The target is a halobacterial output domain-containing protein from the Haloferacales. The site on it combines a helical stretch, the edge of a strand and neighboring loops, and the binder is a nanobody (VHH). All structures here are predictions, and every effect on binding is computed from them rather than measured.

Target sequence: MKTTQSPGTHSVNAHSENTQVYCFEHEPDAEQTLTVSIARAIAAVTGTEPGSLRPRLYDVLDTEALEQLIRRSREAGSQVKVSFEIADLFITINGNSRILIQMPSTS

Starting nanobody: QVQLQESGGGLVQPGGSLRLSCAASGDISSIRFLGWYRQSPGKQRELVATIFSDDEKFHVYSVKGRFTISRENAKNAWYLQMNSLKPEDTGVYYCHAVLSDSRSSWGQGTQVTVSS

Here is the predicted structure of the unmutated complex.
Amino acid sequence: MKTTQSPGTHSVNAHSENTQVYCFEHEPDAEQTLTVSIARAIAAVTGTEPGSLRPRLYDVLDTEALEQLIRRSREAGSQVKVSFEIADLFITINGNSRILIQMPSTS
Amino acid sequence: QVQLQESGGGLVQPGGSLRLSCAASGDISSIRFLGWYRQSPGKQRELVATIFSDDEKFHVYSVKGRFTISRENAKNAWYLQMNSLKPEDTGVYYCHAVLSDSRSSWGQGTQVTVSS
Repeated sequence: MKTTQSPGTHSVNAHSENTQVYCFEHEPDAEQTLTVSIARAIAAVTGTEPGSLRPRLYDVLDTEALEQLIRRSREAGSQVKVSFEIADLFITINGNSRILIQMPSTS
Repeated sequence: QVQLQESGGGLVQPGGSLRLSCAASGDISSIRFLGWYRQSPGKQRELVATIFSDDEKFHVYSVKGRFTISRENAKNAWYLQMNSLKPEDTGVYYCHAVLSDSRSSWGQGTQVTVSS
């Protein structure tokens, strides 16, 4: 178990100073897709309505391909990680559908 | 217009529990989703948990399994059940509503202090 925390208005101890880091889990049996979970996680951390997010996930990557990649990784027990940037956020998804969001700290 | 009021904070020993409440008044139907945030002195406010209009819940990893966000539609109230509290959970807790017009509303906050 690792602890990931966003510090105050300036630096964190990690490589990225002035970065808040959030981690979420997408439940494998959830009704919503991983893509929807990622969009909602971004909406939650940015304080915006999910339908109002710009750019959309569809604008920056093939969301169906992402869904298939993570699903097959989980079924096979392999350790896949996907990382990408959207709206100044750095997102990492792993094979257990853990969503890591790094965002700039401002105050 | 939506007004939010938090309550339920207090002083508690490590390992203890608290239940925070957020009561909403005004144009309740405009609330699309609600989140709980916390802020320790000298630190930036951070998200703790979110509940969406379809009752889907998101908790940041550091509180997953210890905190549970919920709502009671009959009372226009949202809750944060906080179990197994640790000193690092100390801070002012705010509820935050995102509205259908993309505006937002914040409560005034409730203090949670976890001290041995």

Residues are numbered sequentially along each chain, not by an antibody scheme. Each mutant is built from and compared with the template, the best design so far. All substitutions are in the nanobody.

What happens with R32→Q in CDR1 and S102→R in CDR3? The prediction is essentially unchanged, so the template stays. Q32 still rests against target E49 but lacks arginine's salt bridge, while R102 gives up serine's hydrogen bond to target S52. Neither bond appears indispensable.

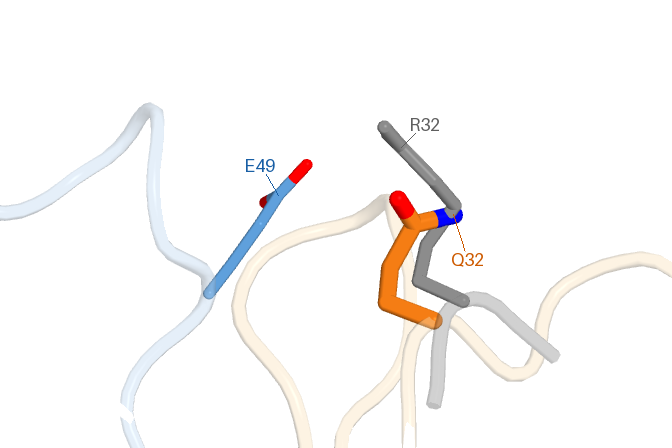
R32→Q beside target E49, with the old side chain gray, the new one orange and target residues blue. Throughout, dashed lines are the polar contacts of just the one model drawn; some don't hold up in repeat predictions, and the text doesn't count them.

How do F52→T and D54→L, both in CDR2, fare? The mutant falls far behind in the prediction, with no reliable binding arrangement. In the template, F52 lies against target R40 and P50, and D54 forms a salt bridge with R40. Losing either the ring or the charge could be responsible.

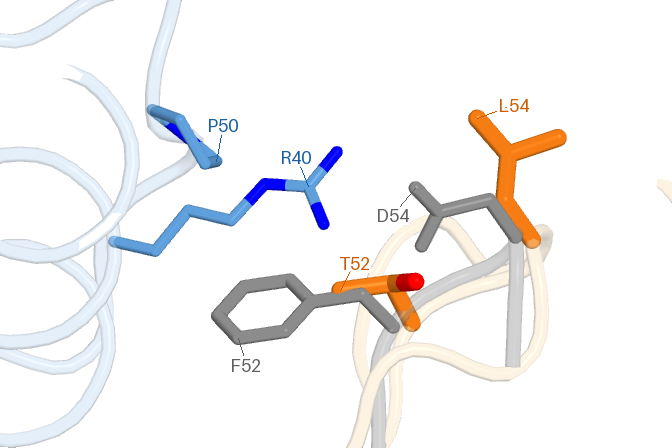
F52→T and D54→L near target R40 and P50, overlaid on the template's pose.

What about D54→E with L99→K in CDR3? The calculation strongly disfavors the pair and cannot place the binder with confidence. Glutamate keeps the charge that pairs with target R40 but is one carbon longer, which may spoil the geometry. L99 only grazes target E49, though its substitution could also contribute.

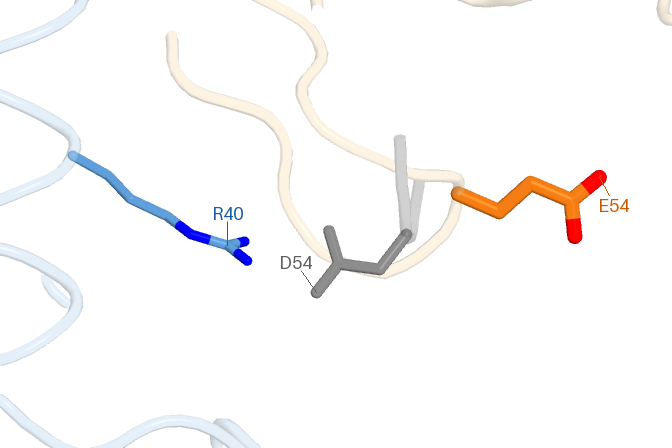
D54→E near target R40, overlaid on the template's pose.

How does F52→L combine with S100→R in CDR3? This mutant comes out far behind, and its predicted placement is uncertain. Leucine is hydrophobic but offers target R40 and P50 no flat aromatic face. That is a plausible cause, although the new arginine, at a position that skims target E49, cannot be excluded.

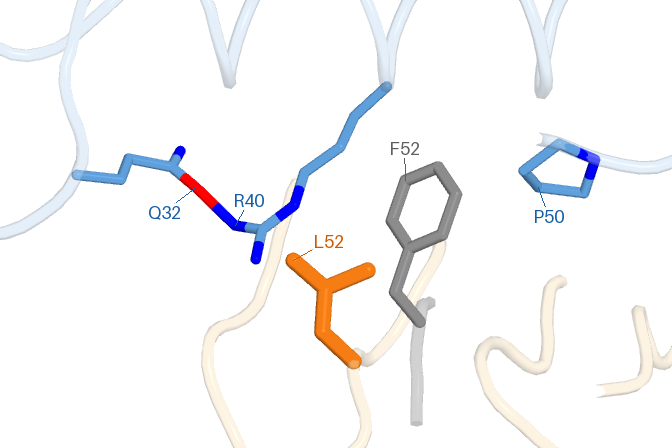
F52→L with target Q32, R40 and P50.

What does F33→W in CDR1 do by itself? It is heavily disfavored by the calculation, which yields no dependable complex. F33 nestles among target A43, T48, E49 and P50, and the larger indole probably does not fit there.

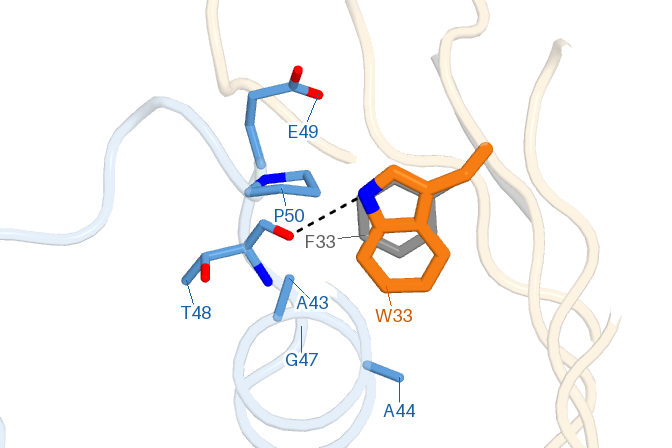
F33→W with target A43, A44 and G47 through P50.

Where do F52→N and H59→V in CDR2 leave the design? They put it far behind in the prediction, without a trustworthy pose. H59 hardly reaches target C23 and F24, so suspicion falls more on the small, polar asparagine replacing the ring against R40 and P50.

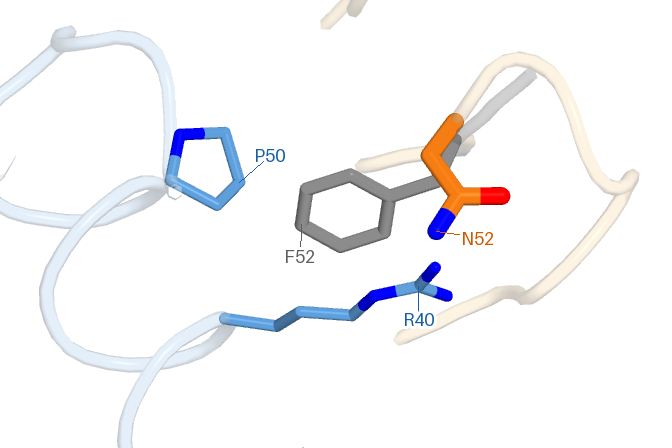
F52→N near target R40 and P50, overlaid on the template's pose.

What is the effect of H59→I alone? The calculation shows no real preference, and the template is kept. Isoleucine only brushes target F24, much as histidine did. Tolerance of this branched side chain suggests that V59 was the lesser problem in the previous mutant.

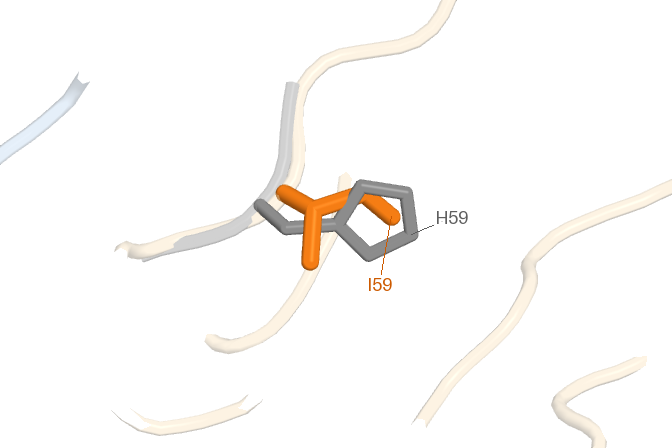
H59→I, with no target residue close enough to draw.

And D54→Q alone? The mutant drops far behind in the prediction, and no convincing pose emerges. Glutamine is longer and neutral, so it cannot form the salt bridge with target R40. This isolates position 54 as sensitive and, with the glutamate result, suggests that both charge and length matter.

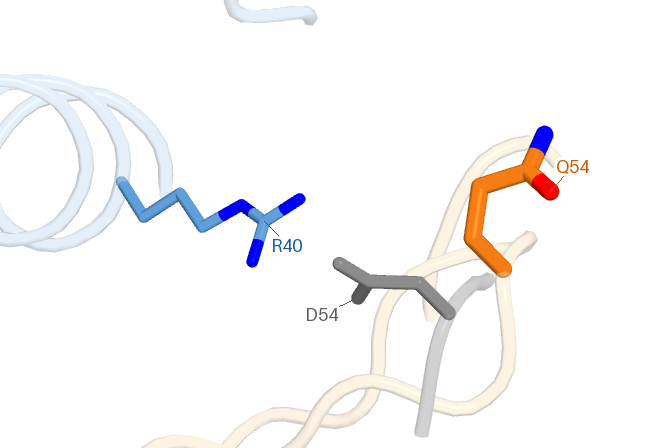
D54→Q beside target R40.

How does the calculation treat F52→P with L99→I? It disfavors them strongly and leaves the binder's position unresolved. Proline removes the ring that covers target R40 and P50 and may distort the CDR2 backbone. The conservative change at peripheral position 99 seems a less likely cause.

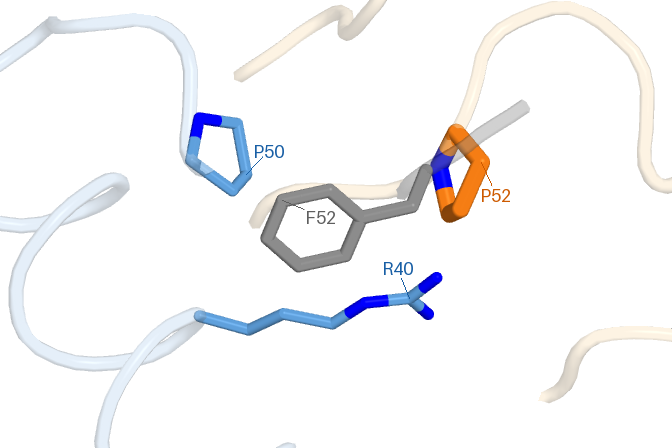
F52→P near target R40 and P50, overlaid on the template's pose.

What follows from F33→N with L99→G? The design comes out far behind, with no credible predicted arrangement. Short asparagine may fail to span the space toward target A43, T48 and P50, and glycine may loosen CDR3. The two effects cannot be separated.

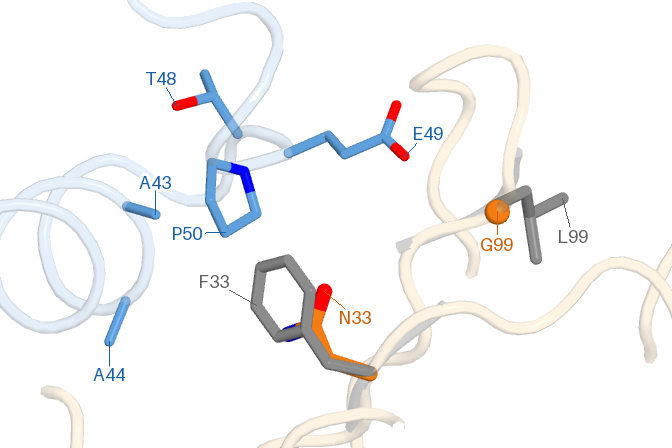
F33→N and L99→G near target A43, A44, T48, E49 and P50, overlaid on the template's pose.

How do R32→K and F52→Y compare with the template? They trail it by a wide margin in the prediction, again without a reliable pose. Lysine keeps a positive charge for target E49, and even glutamine was tolerated there. The likelier difficulty is tyrosine's added hydroxyl near target R40 and P50.

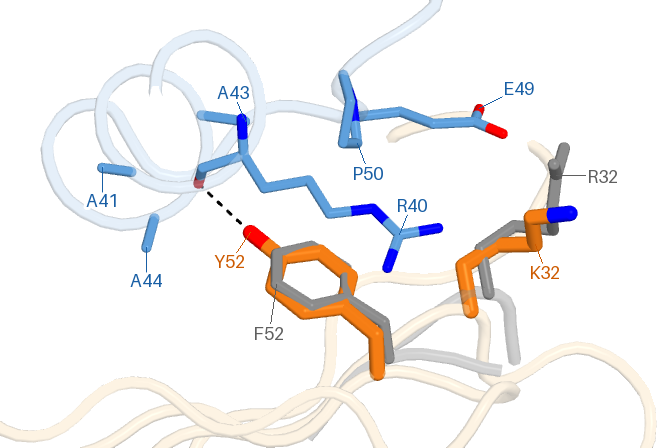
F52→Y and R32→K with target R40, A41, A43, A44, E49 and P50.

What comes of E56→Y in CDR2 with D101→G in CDR3? The mutant comes out ahead in the prediction and becomes the template. Y56 keeps glutamate's contact with target Q32 and also lies against R40, whose flat guanidinium suits an aromatic neighbor. D101 had no consistent contact, whereas the G101 backbone hydrogen-bonds to target E49, perhaps helped by flexibility and the removal of a like charge. Either substitution, or both, may supply the gain.

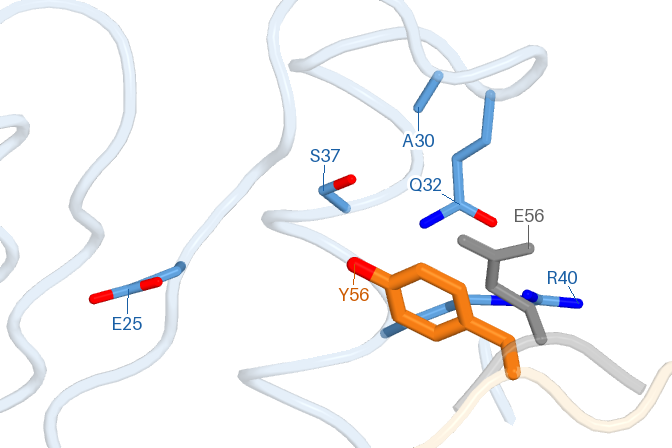
E56→Y with target E25, A30, Q32, S37 and R40.

What do K57→A in CDR2 and S104→Q in CDR3 do? They are favored by the calculation, and both are carried forward. Position 57 makes no lasting target contact before or after. Q104 reaches the backbone of target G47 with a hydrogen bond that the shorter serine lacked, while nanobody S102 gains contact with T48 and a hydrogen bond to the E49 backbone. CDR3 seems better seated, though neither substitution is tested alone.

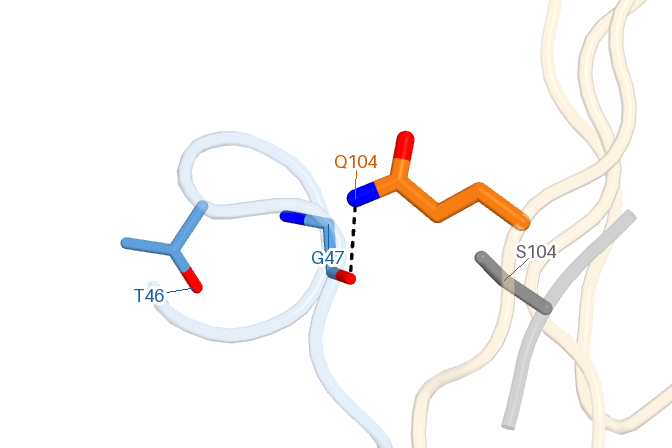
S104→Q beside target T46 and G47.

How does F58→M in CDR2 turn out? It moves ahead in the prediction and gives the new template. Methionine retains the contacts with target F24, R40 and A41 but loses S37. Nanobody Y56 also loses a hydrogen bond to S37, and Y61 its contact with target E25. The contacts do not explain the gain, although a flexible hydrophobic chain may fit more comfortably.

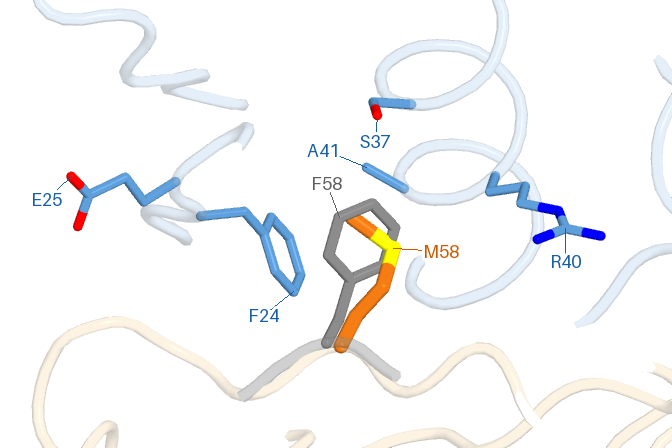
F58→M with target F24, E25, S37, R40 and A41.

What happens when CDR3 takes S100→P and G101→V? The prediction stays about level, so neither is adopted. P100 remains at the fringe of target E49, while V101 and the neighboring S102 lose their hydrogen bonds to it. Those bonds may therefore contribute only modestly.

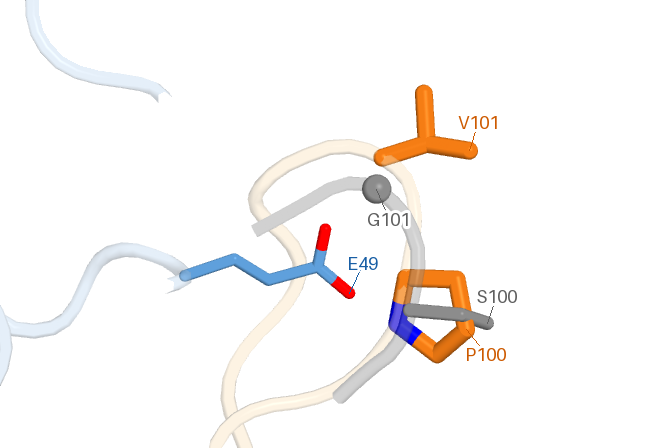
G101→V and S100→P near target E49.

What about D54→Y with V98→I in CDR3? The calculation heavily disfavors this mutant and finds no dependable placement. Tyrosine abolishes the salt bridge with target R40, and isoleucine adds bulk where V98 meets target G47 and T48. Earlier results make position 54 the main suspect, leaving I98 unresolved.

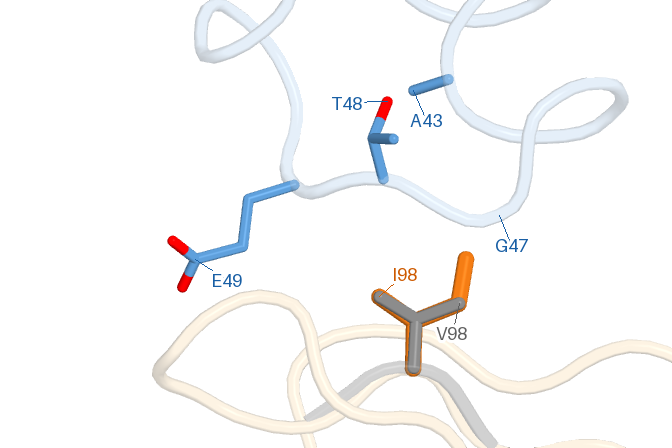
V98→I near target A43, G47, T48 and E49, overlaid on the template's pose.

Where does L99→F land on its own? It finishes roughly even in the prediction, and the template stands. Like leucine, the ring scarcely meets target E49. Nanobody F33 and Q104 gain contact with target G47, and Y61 with E25, without a clear benefit.

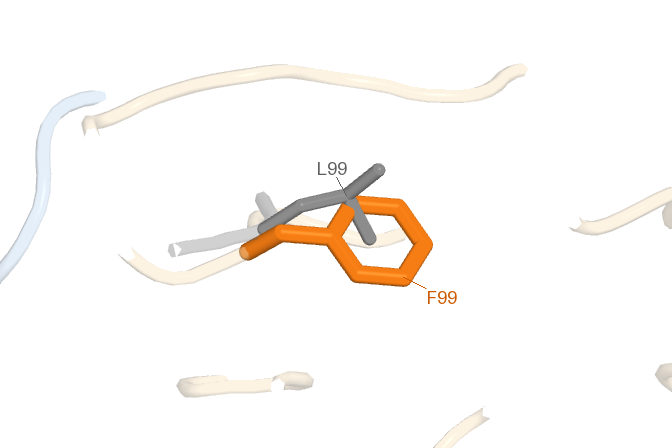
L99→F, with no target residue near enough to draw.

How do F33→Q and L99→R fare together? They are neither favored nor disfavored, and are not carried forward. Q33 trades the ring's contacts with target A43, A44, T48 and P50 for a hydrogen bond to the T48 backbone, which may compensate. R99 only grazes target E49, and nanobody Y61 regains contact with E25. Position 33 thus need not be aromatic, at least in this template.

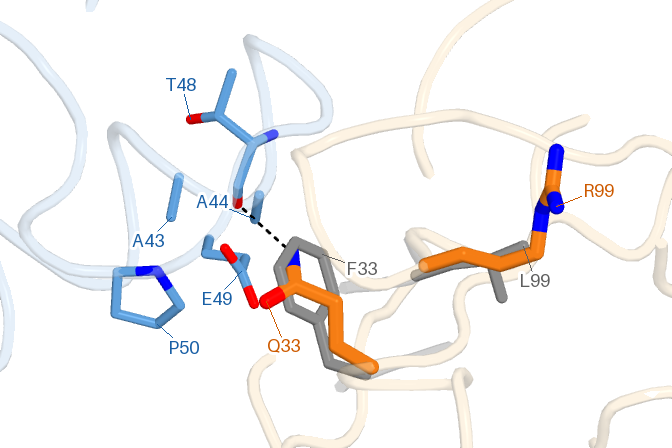
F33→Q and L99→R with target A43, A44, T48, E49 and P50.

What results from D54→E with M58→A? The mutant comes out far behind in the prediction. E54 fails to hold target R40, and little A58 retains F24 but loses R40 and A41. Nanobody L47 also loses its backbone hydrogen bond to target Y22 and its contact with V45, and Y56 its hydrogen bond to Q32. Both substitutions plausibly loosen the interface.

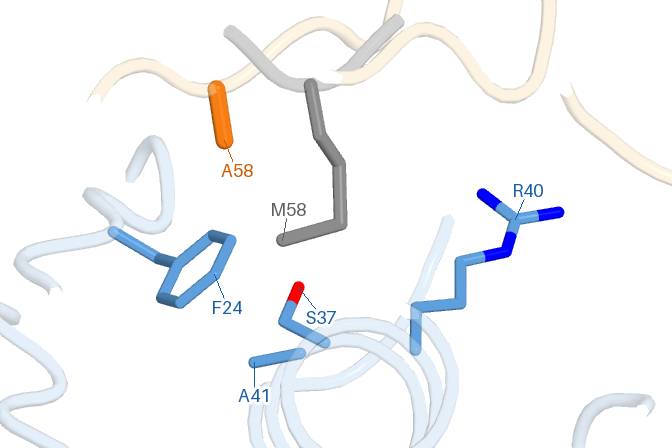
M58→A with target F24, S37, R40 and A41.

The best design overall carries E56→Y, K57→A, F58→M, D101→G and S104→Q. It comes out far ahead of the starting nanobody in the prediction, with a confidently modelled interface.

Final nanobody: QVQLQESGGGLVQPGGSLRLSCAASGDISSIRFLGWYRQSPGKQRELVATIFSDDYAMHVYSVKGRFTISRENAKNAWYLQMNSLKPEDTGVYYCHAVLSGSRQSWGQGTQVTVSS

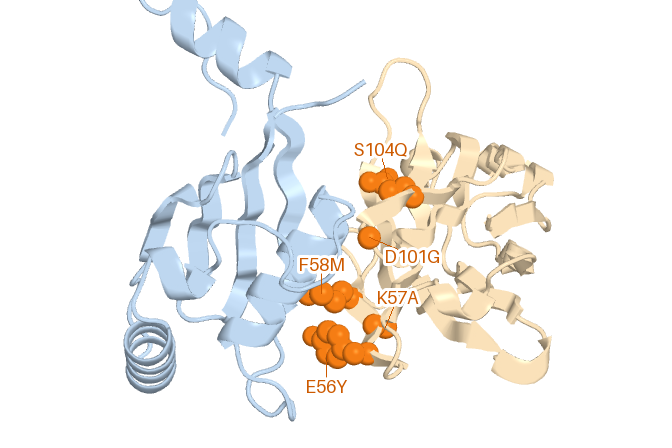
The final complex, with the target pale blue, the binder pale orange and side chains that differ from the start as orange spheres.

The predictions favor a binder that surrounds target R40 with CDR2: a short acidic D54 for the salt bridge, F52 against R40 and P50, an aromatic Y56 reaching Q32, and a flexible hydrophobic M58 over F24 and A41. Along the target's G47–P50 loop, they favor F33 or a hydrogen-bonding glutamine in its place, with V98 alongside and G101, S102 and Q104 supplying hydrogen bonds. Positions 32, 59 and 99 appear more forgiving.

The framework provides much of the remaining modelled interface, though none of it is varied. Nanobody R45, L47 and Y61 make backbone hydrogen bonds with target Q20, Y22 and C23, L47 and V60 cover Y22 and F24, and K64 pairs with E25 and E27.

The calculations argue most clearly against replacing D54 or enlarging F33 to tryptophan. Replacing F52 is also best avoided, since every such mutant falls far behind, although each carries a second substitution. Shrinking position 58 to alanine looks risky, with the same caveat.